Designing an antibody Fv against a SnoaL-like protein

The surface this antibody covers is built from helices, neighboring loops and a little strand, and it mixes small hydrophobic side chains with histidines and acidic residues. It belongs to a bacterial SnoaL-like domain-containing protein. All structures and binding changes here come from computation, not from laboratory measurement.

Target sequence: MTERSEASVETLKAITAAFNAHDLDAIMEFFAEDCSLDMPRGPEPWGQRLTGKDAVRAGLATRFAGLPDVHYGEDRHWVSGDLGVSEWLLTGTRADGEKVCVRGCDHWEFRGGEVIRKDSYWKIVEPAT

Starting Fv: VH: QVQLQESGPGLVKPSETLSLTCTVSGFSFDIFFDHWVRQAPGKGLEWLGVIASNGSTFYNTPFTSRLTISVDTSKNQFSLKLSSVTAADTAVYYCARGPSLYRLHWGQGTLVTVSS VL: EIVLTQSPDFQSVTPKEKVTITCRASQSVYIILHWYQQKPDQSPKLLIKHTSKLESGIPSRFSGSGSGTDFTLTINSLEAEDAATYYCQQPDIKNNTFGQGTKLEIK

Modelled complex:
């Protein structure tokens, strides 16, 4: 059984490493069964909310399917109690060949060393004229 | 059963281009990562680069100016071109493919000697 | 850029002996570290994934531990067939890294 820890910069760096390894199994080990993910896009002010570990896994799998080369670079992390923030530069290539390069962040909530909420934000990058 | 096989010339002259092809059989995933890794005689493994199934490439920093990796999905093949070779490029070259970056199927390796 | 440094580079070992190999990462890779075995004239073979999880078909005498920057591969009761070179690996879509290797030879 993997040892769990409180919200910490070390934990947030571990999650980023798992994302950059494209290792969905390792990523989901951080999440509680009753977790949620707010996607950065969607019809609501919070984007699109996925509830429960299975739905969160499916949502994250869609990101790797859509951006097979996705990478989170220049990452910076902060924690306060059970709350955390990760800031990064996301790069990748969509199926139609369009390059994605966007700054974003995740707001994390922890309970007993497990992630119960991931709330994702992306900058809106407008096309150059 | 997944199998990978490297092919190409075993001898390359200095300053020329080393060119290898990896042929893959038995692999059924639409998303994959194709790697080239080499091993100089008596030395450790050196990762050269990767091409994702969408065509995106990443090369190890010392090789960015000399290395080209490509994939031909219709032939189930991917390739390596390393330009301007020297004796330091003498190595066993391995190809590898997997649906993730760590669970890889490896070829048996092919020795390429750079000598005049 | 992450550098993986293994220790020792070489070790002469006796069958049935407990053998420990270490891998240190230049920055935290947490549990995303794998171990490979390479016998002479063979391609590498995955032994241990995610620091401590044994790959299917690998004997239980192999085990792994660690987290963050310091990782250990242990062979509890060495067999003659375990004479090989061992590599740690940290996968990353942009920067896939191997340690320099640890060669084990039978005395």
């Amino acid at each position: 059984m993997t040892e769990r820890s409180e919200a910490s910069v070390e934990t947030l760096k571990a999650i980023t490493a798992a994302f950059n390894a494209h290792d969905l199994d390792a990523i989901m080990e951080f999440f509680a069964e009753d977790c949620s993910l707010d996607m950065p896009r969607g019809p609501e002010p919070w984007g699109q909310r996925l509830t429960g570990k299975d739905a969160v896994r499916a949502g994250l799998a869609t990101r790797f399917a859509g951006l097979p080369d996705v990478h989170y670079g220049e990452d910076r992390h902060w924690v306060s109690g059970d709350l955390g923030v990760s800031e990064w530069l996301l790069t990748g290539t969509r199926a139609d060949g369009e390059k994605v390069c966007v700054r974003g962040c995740d707001h994390w909530e922890f309970r007993g060393g497990e992630v119960i909420r991931k709330d994702s934000y992306w900058k809106i990058v407008e096309p150059a004229t | 059963q997944v199998q990978l096989q490297e092919s190409g010339p075993g001898l390359v002259k200095p300053s020329e281009t080393l060119s290898l092809t990896c042929t893959v059989s038995g692999f059924s995933f639409d998303i994959f990562f194709d790697h080239w890794v080499r091993q100089a005689p008596g030395k450790g493994l050196e990762w050269l680069g990767v091409i994702a199934s969408n065509g995106s490439t990443f090369y190890n920093t010392p090789f960015t100016s000399r290395l080209t990796i490509s994939v031909d999905t219709s032939k189930n093949q991917f390739s390596l071109k390393l330009s301007s070779v020297t004796a330091a490029d003498t190595a066993v070259y391995y190809c590898a493919r997997g649906p993730s970056l760590y669970r890889l199927h490896w070829g048996q390796g092919t020795l390429v000697t750079v000598s005049s | 850029e992450i550098v993986l440094t293994q220790s020792p580079d070489f070790q002469s070992v006796t069958p049935k002996e407990k053998v420990t190999i270490t891998c240190r990462a230049s920055q935290s890779v947490y549990i995303i570290l794998h171990w490979y075995q390479q016998k002479p004239d063979q391609s590498p073979k995955l032994l241990i994934k995610h620091t401590s999880k044994l790959e299917s078909g690998i004997p239980s005498r192999f085990s792994g531990s660690g987290s963050g920057t310091d990782f250990t591969l242990t062979i509890n009761s060495l067999e003659a067939e375990d004479a090989a070179t061992y590599y740690c690996q940290q996968p990353d879509i942009k920067n896939n890294t191997f340690g320099q290797g640890t060669k084990l030879e039978i005395k």

Binder residues carry HC for the heavy chain or LC for the light chain, and unprefixed residues are the target's. Numbering is sequential along each chain. Each step mutates the running best, initially the starting Fv, and is compared with it.

Step 1. If LC D92G/I93V is applied, predicted binding goes down sharply. In CDR-L3, LC I93 makes a backbone hydrogen bond with N20 and rests against H22, D69 and H71, while LC D92 only grazes N20 and H71. The mutant cannot be placed reliably. Lost packing or a floppier loop could be responsible.

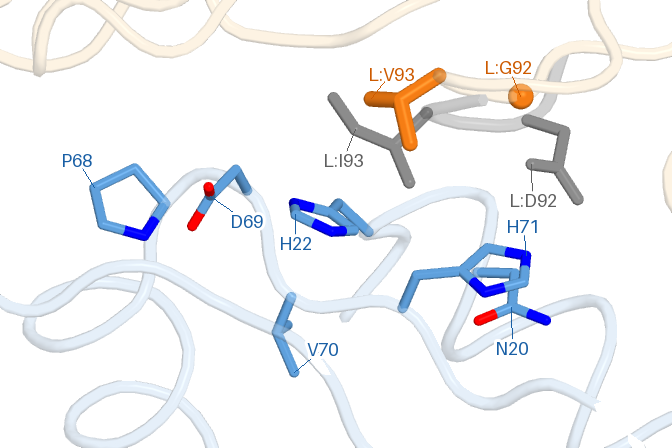
LC D92G/I93V laid onto the earlier pose near N20, H22, D69 and H71, with old side chains gray, new ones orange and target residues blue. Only one of the repeated predictions is pictured each time, with dashes for its possible hydrogen bonds; the discussion ignores those that don't recur across predictions.

Step 2. HC F33Y/Y102R probably impairs binding, according to the prediction. Both original residues hardly reach the target. HC Y33 now hydrogen-bonds to H22 and the P68 backbone, and HC R102 forms salt bridges with D23 and D25. These attractive contacts do not explain the loss, and the pair is dropped.

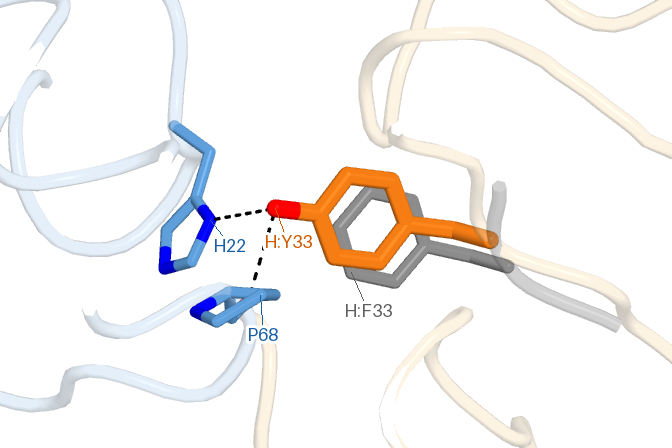
HC F33Y beside H22 and P68.

Step 3. With LC I32M/D92E, the binder is expected to bind much as before. LC M32 in CDR-L1 keeps the contacts with A18 and A26 and adds D23, while the longer LC E92 settles against N20. The extra reach brings no clear benefit, so the starting Fv stays.

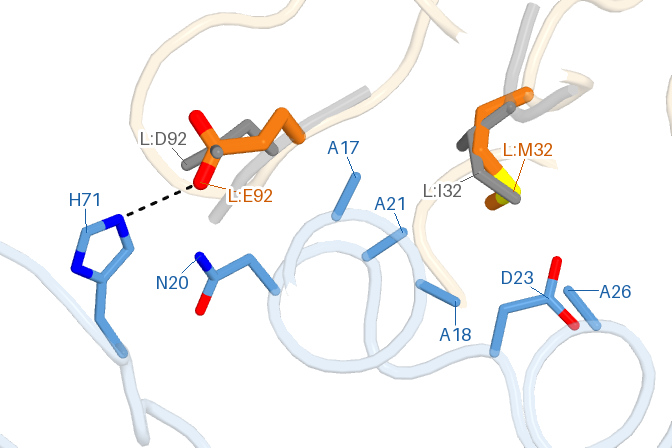
LC I32M/D92E near A18, N20, D23 and A26.

Step 4. HC S100N with LC D92N is evaluated, and the computed call is favorable. HC position 100 makes no lasting target contact before or after, and LC N92 only brushes N20, H71 and now A21. Removing a negative charge near an acidic surface may help, but the contacts cannot assign credit. This becomes the running best.

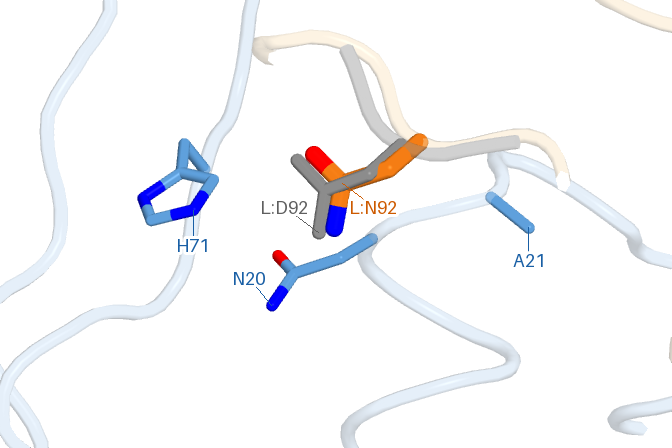
LC D92N near N20, A21 and H71.

Step 5. The predicted outcome for LC Y30K/I32R is a large loss. LC Y30 lies against A14 and F30 and hydrogen-bonds to E29, while LC I32 covers A18 and A26. The mutant docks differently: LC K30 pairs with D34 but sits near the like-charged R111, and LC R32 meets T51. Adding both charges plausibly suits the alanine-rich patch poorly.

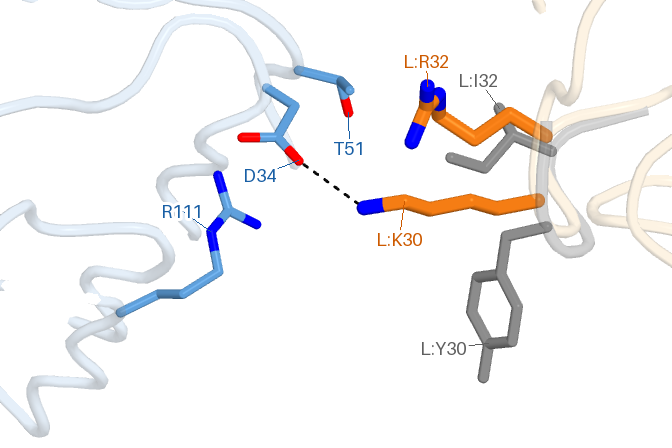
LC Y30K/I32R near D34, T51 and R111, with the old binder laid onto the new pose.

Step 6. With LC I32M alone, modelled binding weakens. Methionine adds A17 to the contacts with A18 and A26, but LC Y30 loses its hydrogen bond to E29 and LC I93 its packing against D69. Those shifts may outweigh the local gain.

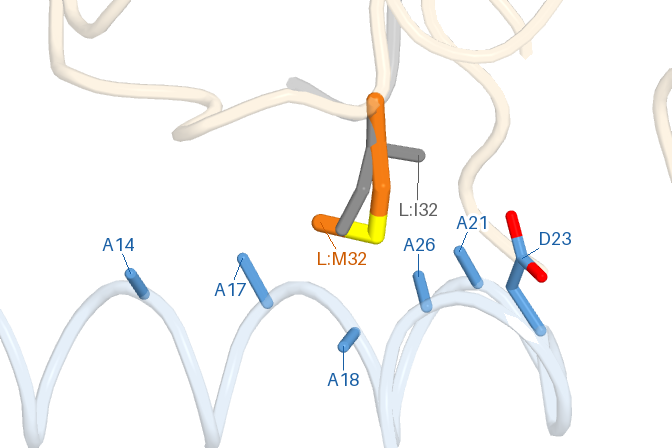
LC I32M among A17, A18 and A26.

Step 7. If LC K94F is applied, binding is expected to fall steeply. LC K94 lies against H71, whereas the phenylalanine variant has no dependable pose. A rigid, hydrophobic ring may fit badly where a flexible, polar side chain sits.

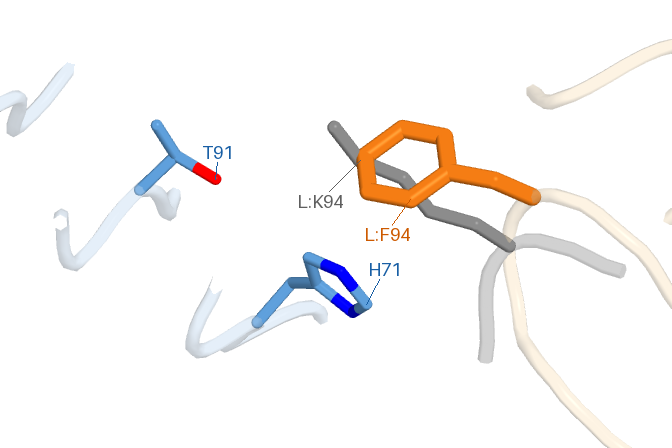
LC K94F near H71 and T91.

Step 8. HC Y102R with LC P91Y is predicted to impair binding severely. Beforehand, HC Y102 skims D23 and LC P91 touches A21. Afterward the pose is too uncertain to read. Tyrosine may crowd the space by A21, though the two mutations cannot be separated here.

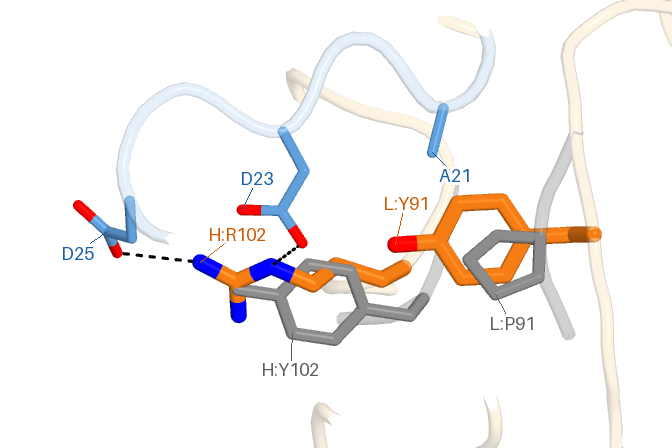
HC Y102R and LC P91Y near A21, D23 and D25.

Step 9. With HC F33Y, the modelled binder may well bind more avidly. In CDR-H1, phenylalanine scarcely meets H22 and P68. Tyrosine packs against P68 and hydrogen-bonds to its backbone and to H22, so the added hydroxyl is the likely source of the gain. The bond from LC Y30 to E29 disappears here too, suggesting it is dispensable. The mutation is carried forward, and suspicion for step 2 falls on HC Y102R.

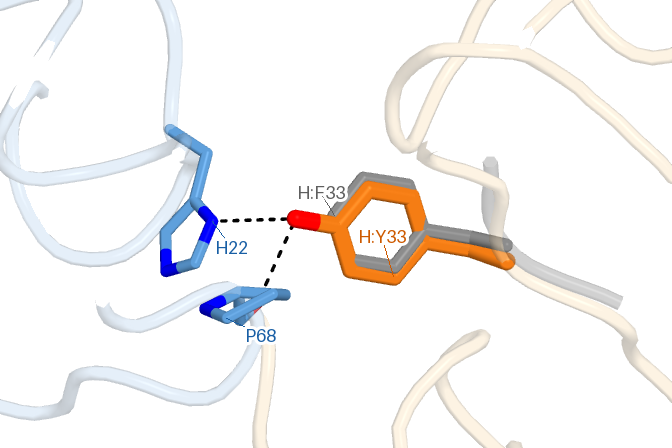
HC F33Y with H22 and P68.

Step 10. LC I32M is evaluated on this new background, and the computed call is neutral. Methionine reaches A17 and D23 as well as A18 and A26, while LC Y30 trades F30 for K13 and A17. Touching more residues again brings no advantage, and isoleucine stays.

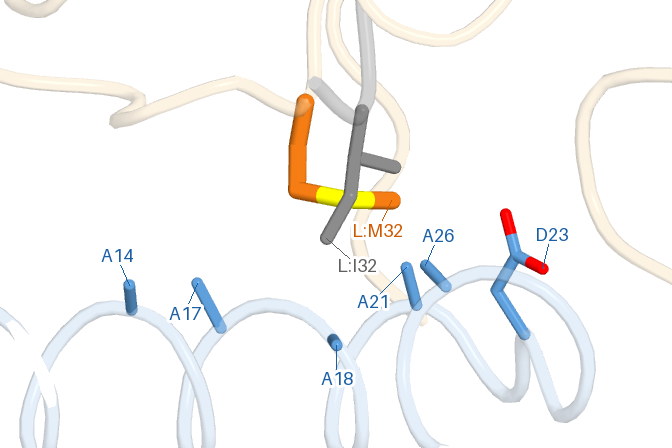
LC I32M beside A17, A18, D23 and A26.

Step 11. Against the running best, the predicted outcome for LC S28V/K94S is a wash. LC V28 packs against E10 and A14, where serine only grazes E10. LC S94 keeps the H71 contact and adds a hydrogen bond to it. Lysine's charge therefore seems unnecessary, but neither mutation is kept.

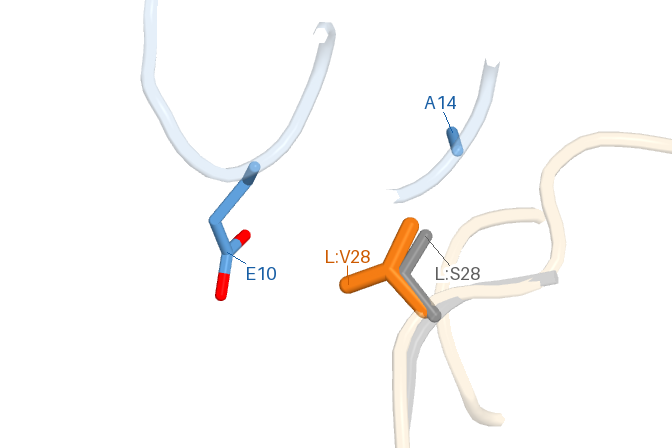
LC S28V beside E10 and A14.

Step 12. With HC I31V and LC P91V, predicted binding improves. HC position 31 shifts from P68 to A65, while LC position 91 still hardly reaches A21. Elsewhere, HC Y102 settles onto D23 and LC Y30 leaves F30 for K13 and A17. A subtle reseating may explain the gain, with neither mutation isolated. Both enter the running best.

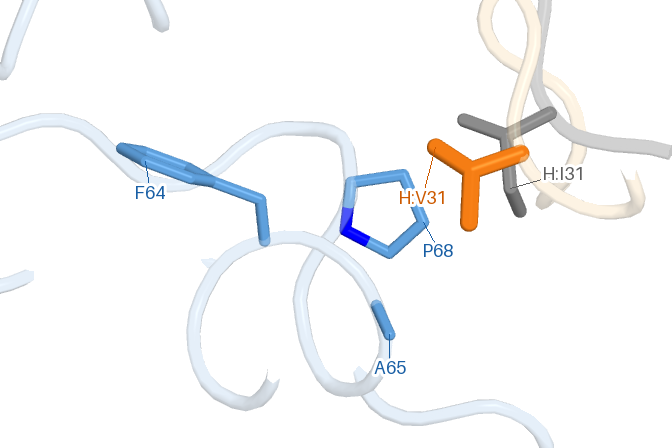
HC I31V near F64, A65 and P68.

Step 13. If LC I93F is applied, computed binding goes far down. Phenylalanine keeps D69 but loses H22, H71 and the backbone bond to N20. In CDR-H2, HC N54 and HC F58 also lose their hold on D69. The ring seems too bulky for the isoleucine's niche, disturbing both chains.

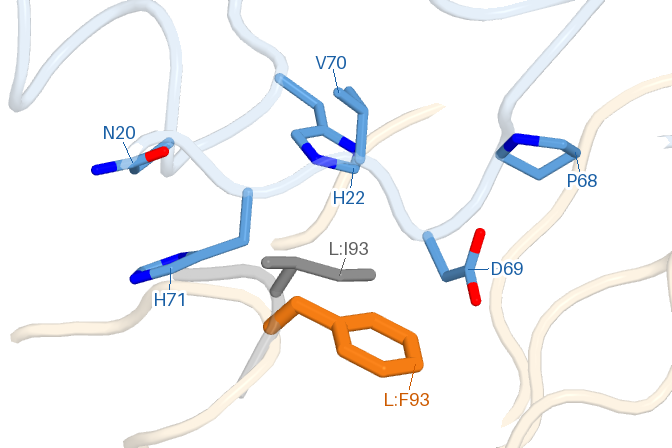
LC I93F among N20, H22, D69 and H71.

Step 14. HC Y102R with LC I32M probably impairs binding, as modelled. Arginine replaces packing against D23 with salt bridges to D23 and D25, and methionine extends from A18 to D23 and A26. The contacts alone do not explain the decline. Salt bridges may fail to repay the cost of stripping water from charges, and the methionine may also contribute.

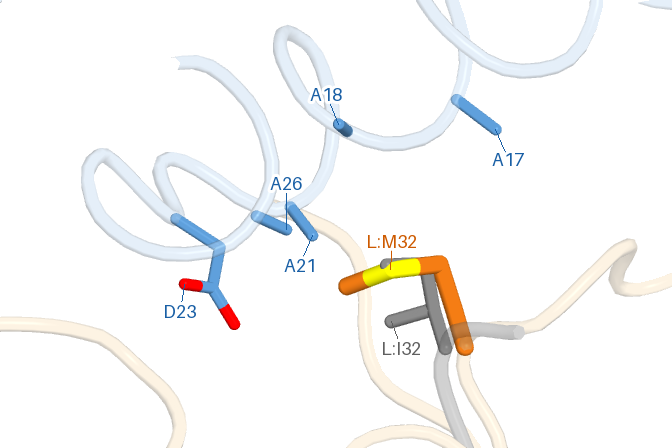
LC I32M near A18, D23 and A26.

Step 15. With LC N92V/I93H, the binder is expected to bind far less avidly. LC position 92 moves from N20 to A17, LC H93 holds none of the isoleucine's contacts, and HC N54 loses its hydrogen bond to D69. CDR-L3 appears to have slipped from its seat.

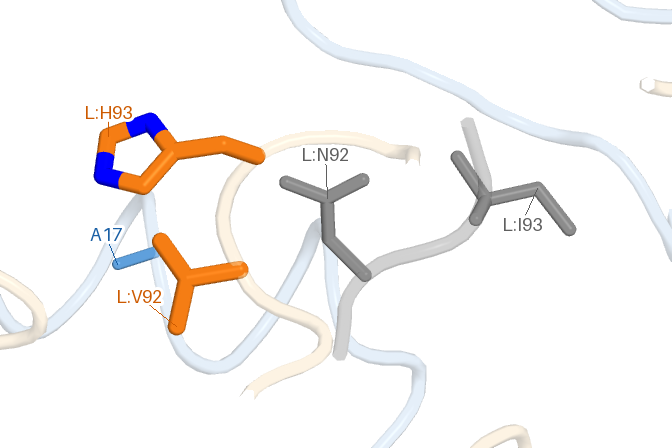
LC N92V/I93H with A17, the old binder laid onto the new pose.

Step 16. HC F58M is evaluated, and the predicted effect is unfavorable. The phenylalanine lies against D69, whereas methionine finds no stable contact. A flat, rigid ring presumably holds this spot better than a flexible chain.

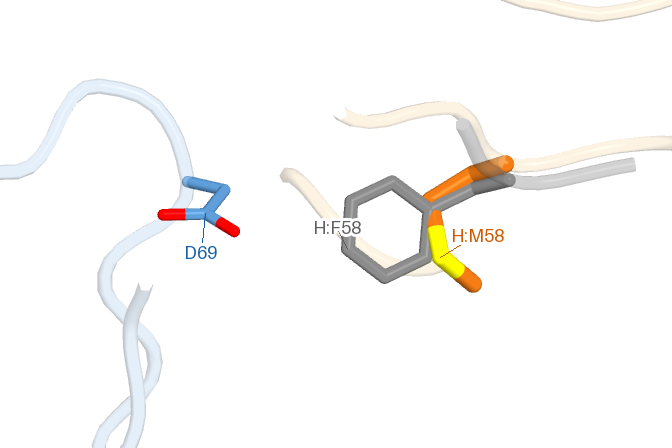
HC F58M beside D69.

Step 17. The computed outcome for HC V31R with LC I93Y is a large loss. HC R31 contacts F64 and P68 instead of A65. LC Y93 retains D69 and the N20 backbone bond but loses H22 and H71, and HC N54 and HC F58 release D69. The resemblance to step 13 points toward the aromatic ring, and suggests that the backbone bond alone is not enough.

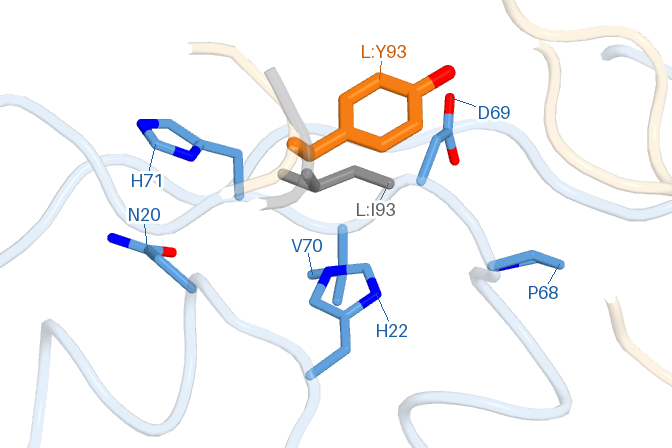
LC I93Y among N20, H22, D69 and H71.

The overall best is the design from step 12, carrying HC I31V/F33Y/S100N and LC P91V/D92N. It is predicted to bind far better than the start, and its interface is modelled with confidence.

Final Fv: VH: QVQLQESGPGLVKPSETLSLTCTVSGFSFDVFYDHWVRQAPGKGLEWLGVIASNGSTFYNTPFTSRLTISVDTSKNQFSLKLSSVTAADTAVYYCARGPNLYRLHWGQGTLVTVSS VL: EIVLTQSPDFQSVTPKEKVTITCRASQSVYIILHWYQQKPDQSPKLLIKHTSKLESGIPSRFSGSGSGTDFTLTINSLEAEDAATYYCQQVNIKNNTFGQGTKLEIK

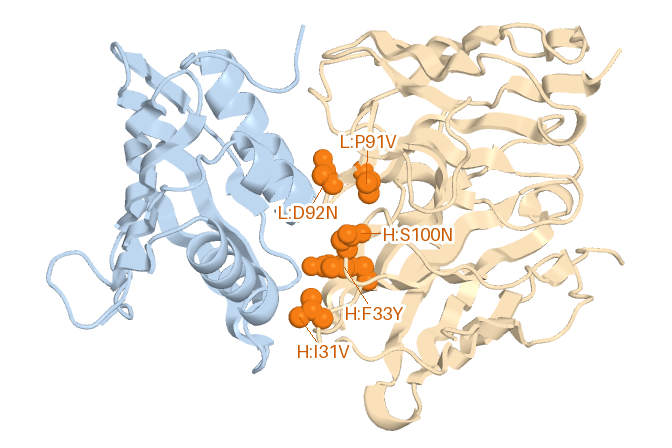
The final complex, with the target pale blue, the binder pale orange and side chains that differ from the start as orange spheres.

The predictions favor a binder that closes around H22 and the stretch from P68 to H71 with both chains. LC position 93 is best left as isoleucine: every variant replacing it fares far worse, although only phenylalanine is tested alone. HC position 33 favors tyrosine, whose hydroxyl can reach H22 and the P68 backbone. HC position 58 prefers phenylalanine to methionine against D69, which HC N54 and HC S56 hold by hydrogen bonds.

Around this center, the favored design covers the helical alanines with LC Y30 and LC I32, meets D23 with LC H50 and HC Y102, and pairs LC K53 with E29. Asparagines at HC 100 and LC 92, and valines at HC 31 and LC 91, are supported only as pairs. The predictions argue against aromatic rings at LC 93 or LC 94, paired positive charges at LC 30 and LC 32, and probably arginine at HC 102, which is only tried alongside other mutations. Methionine at LC 32 adds contacts without improving predicted binding, so good fit appears to matter more here than longer reach.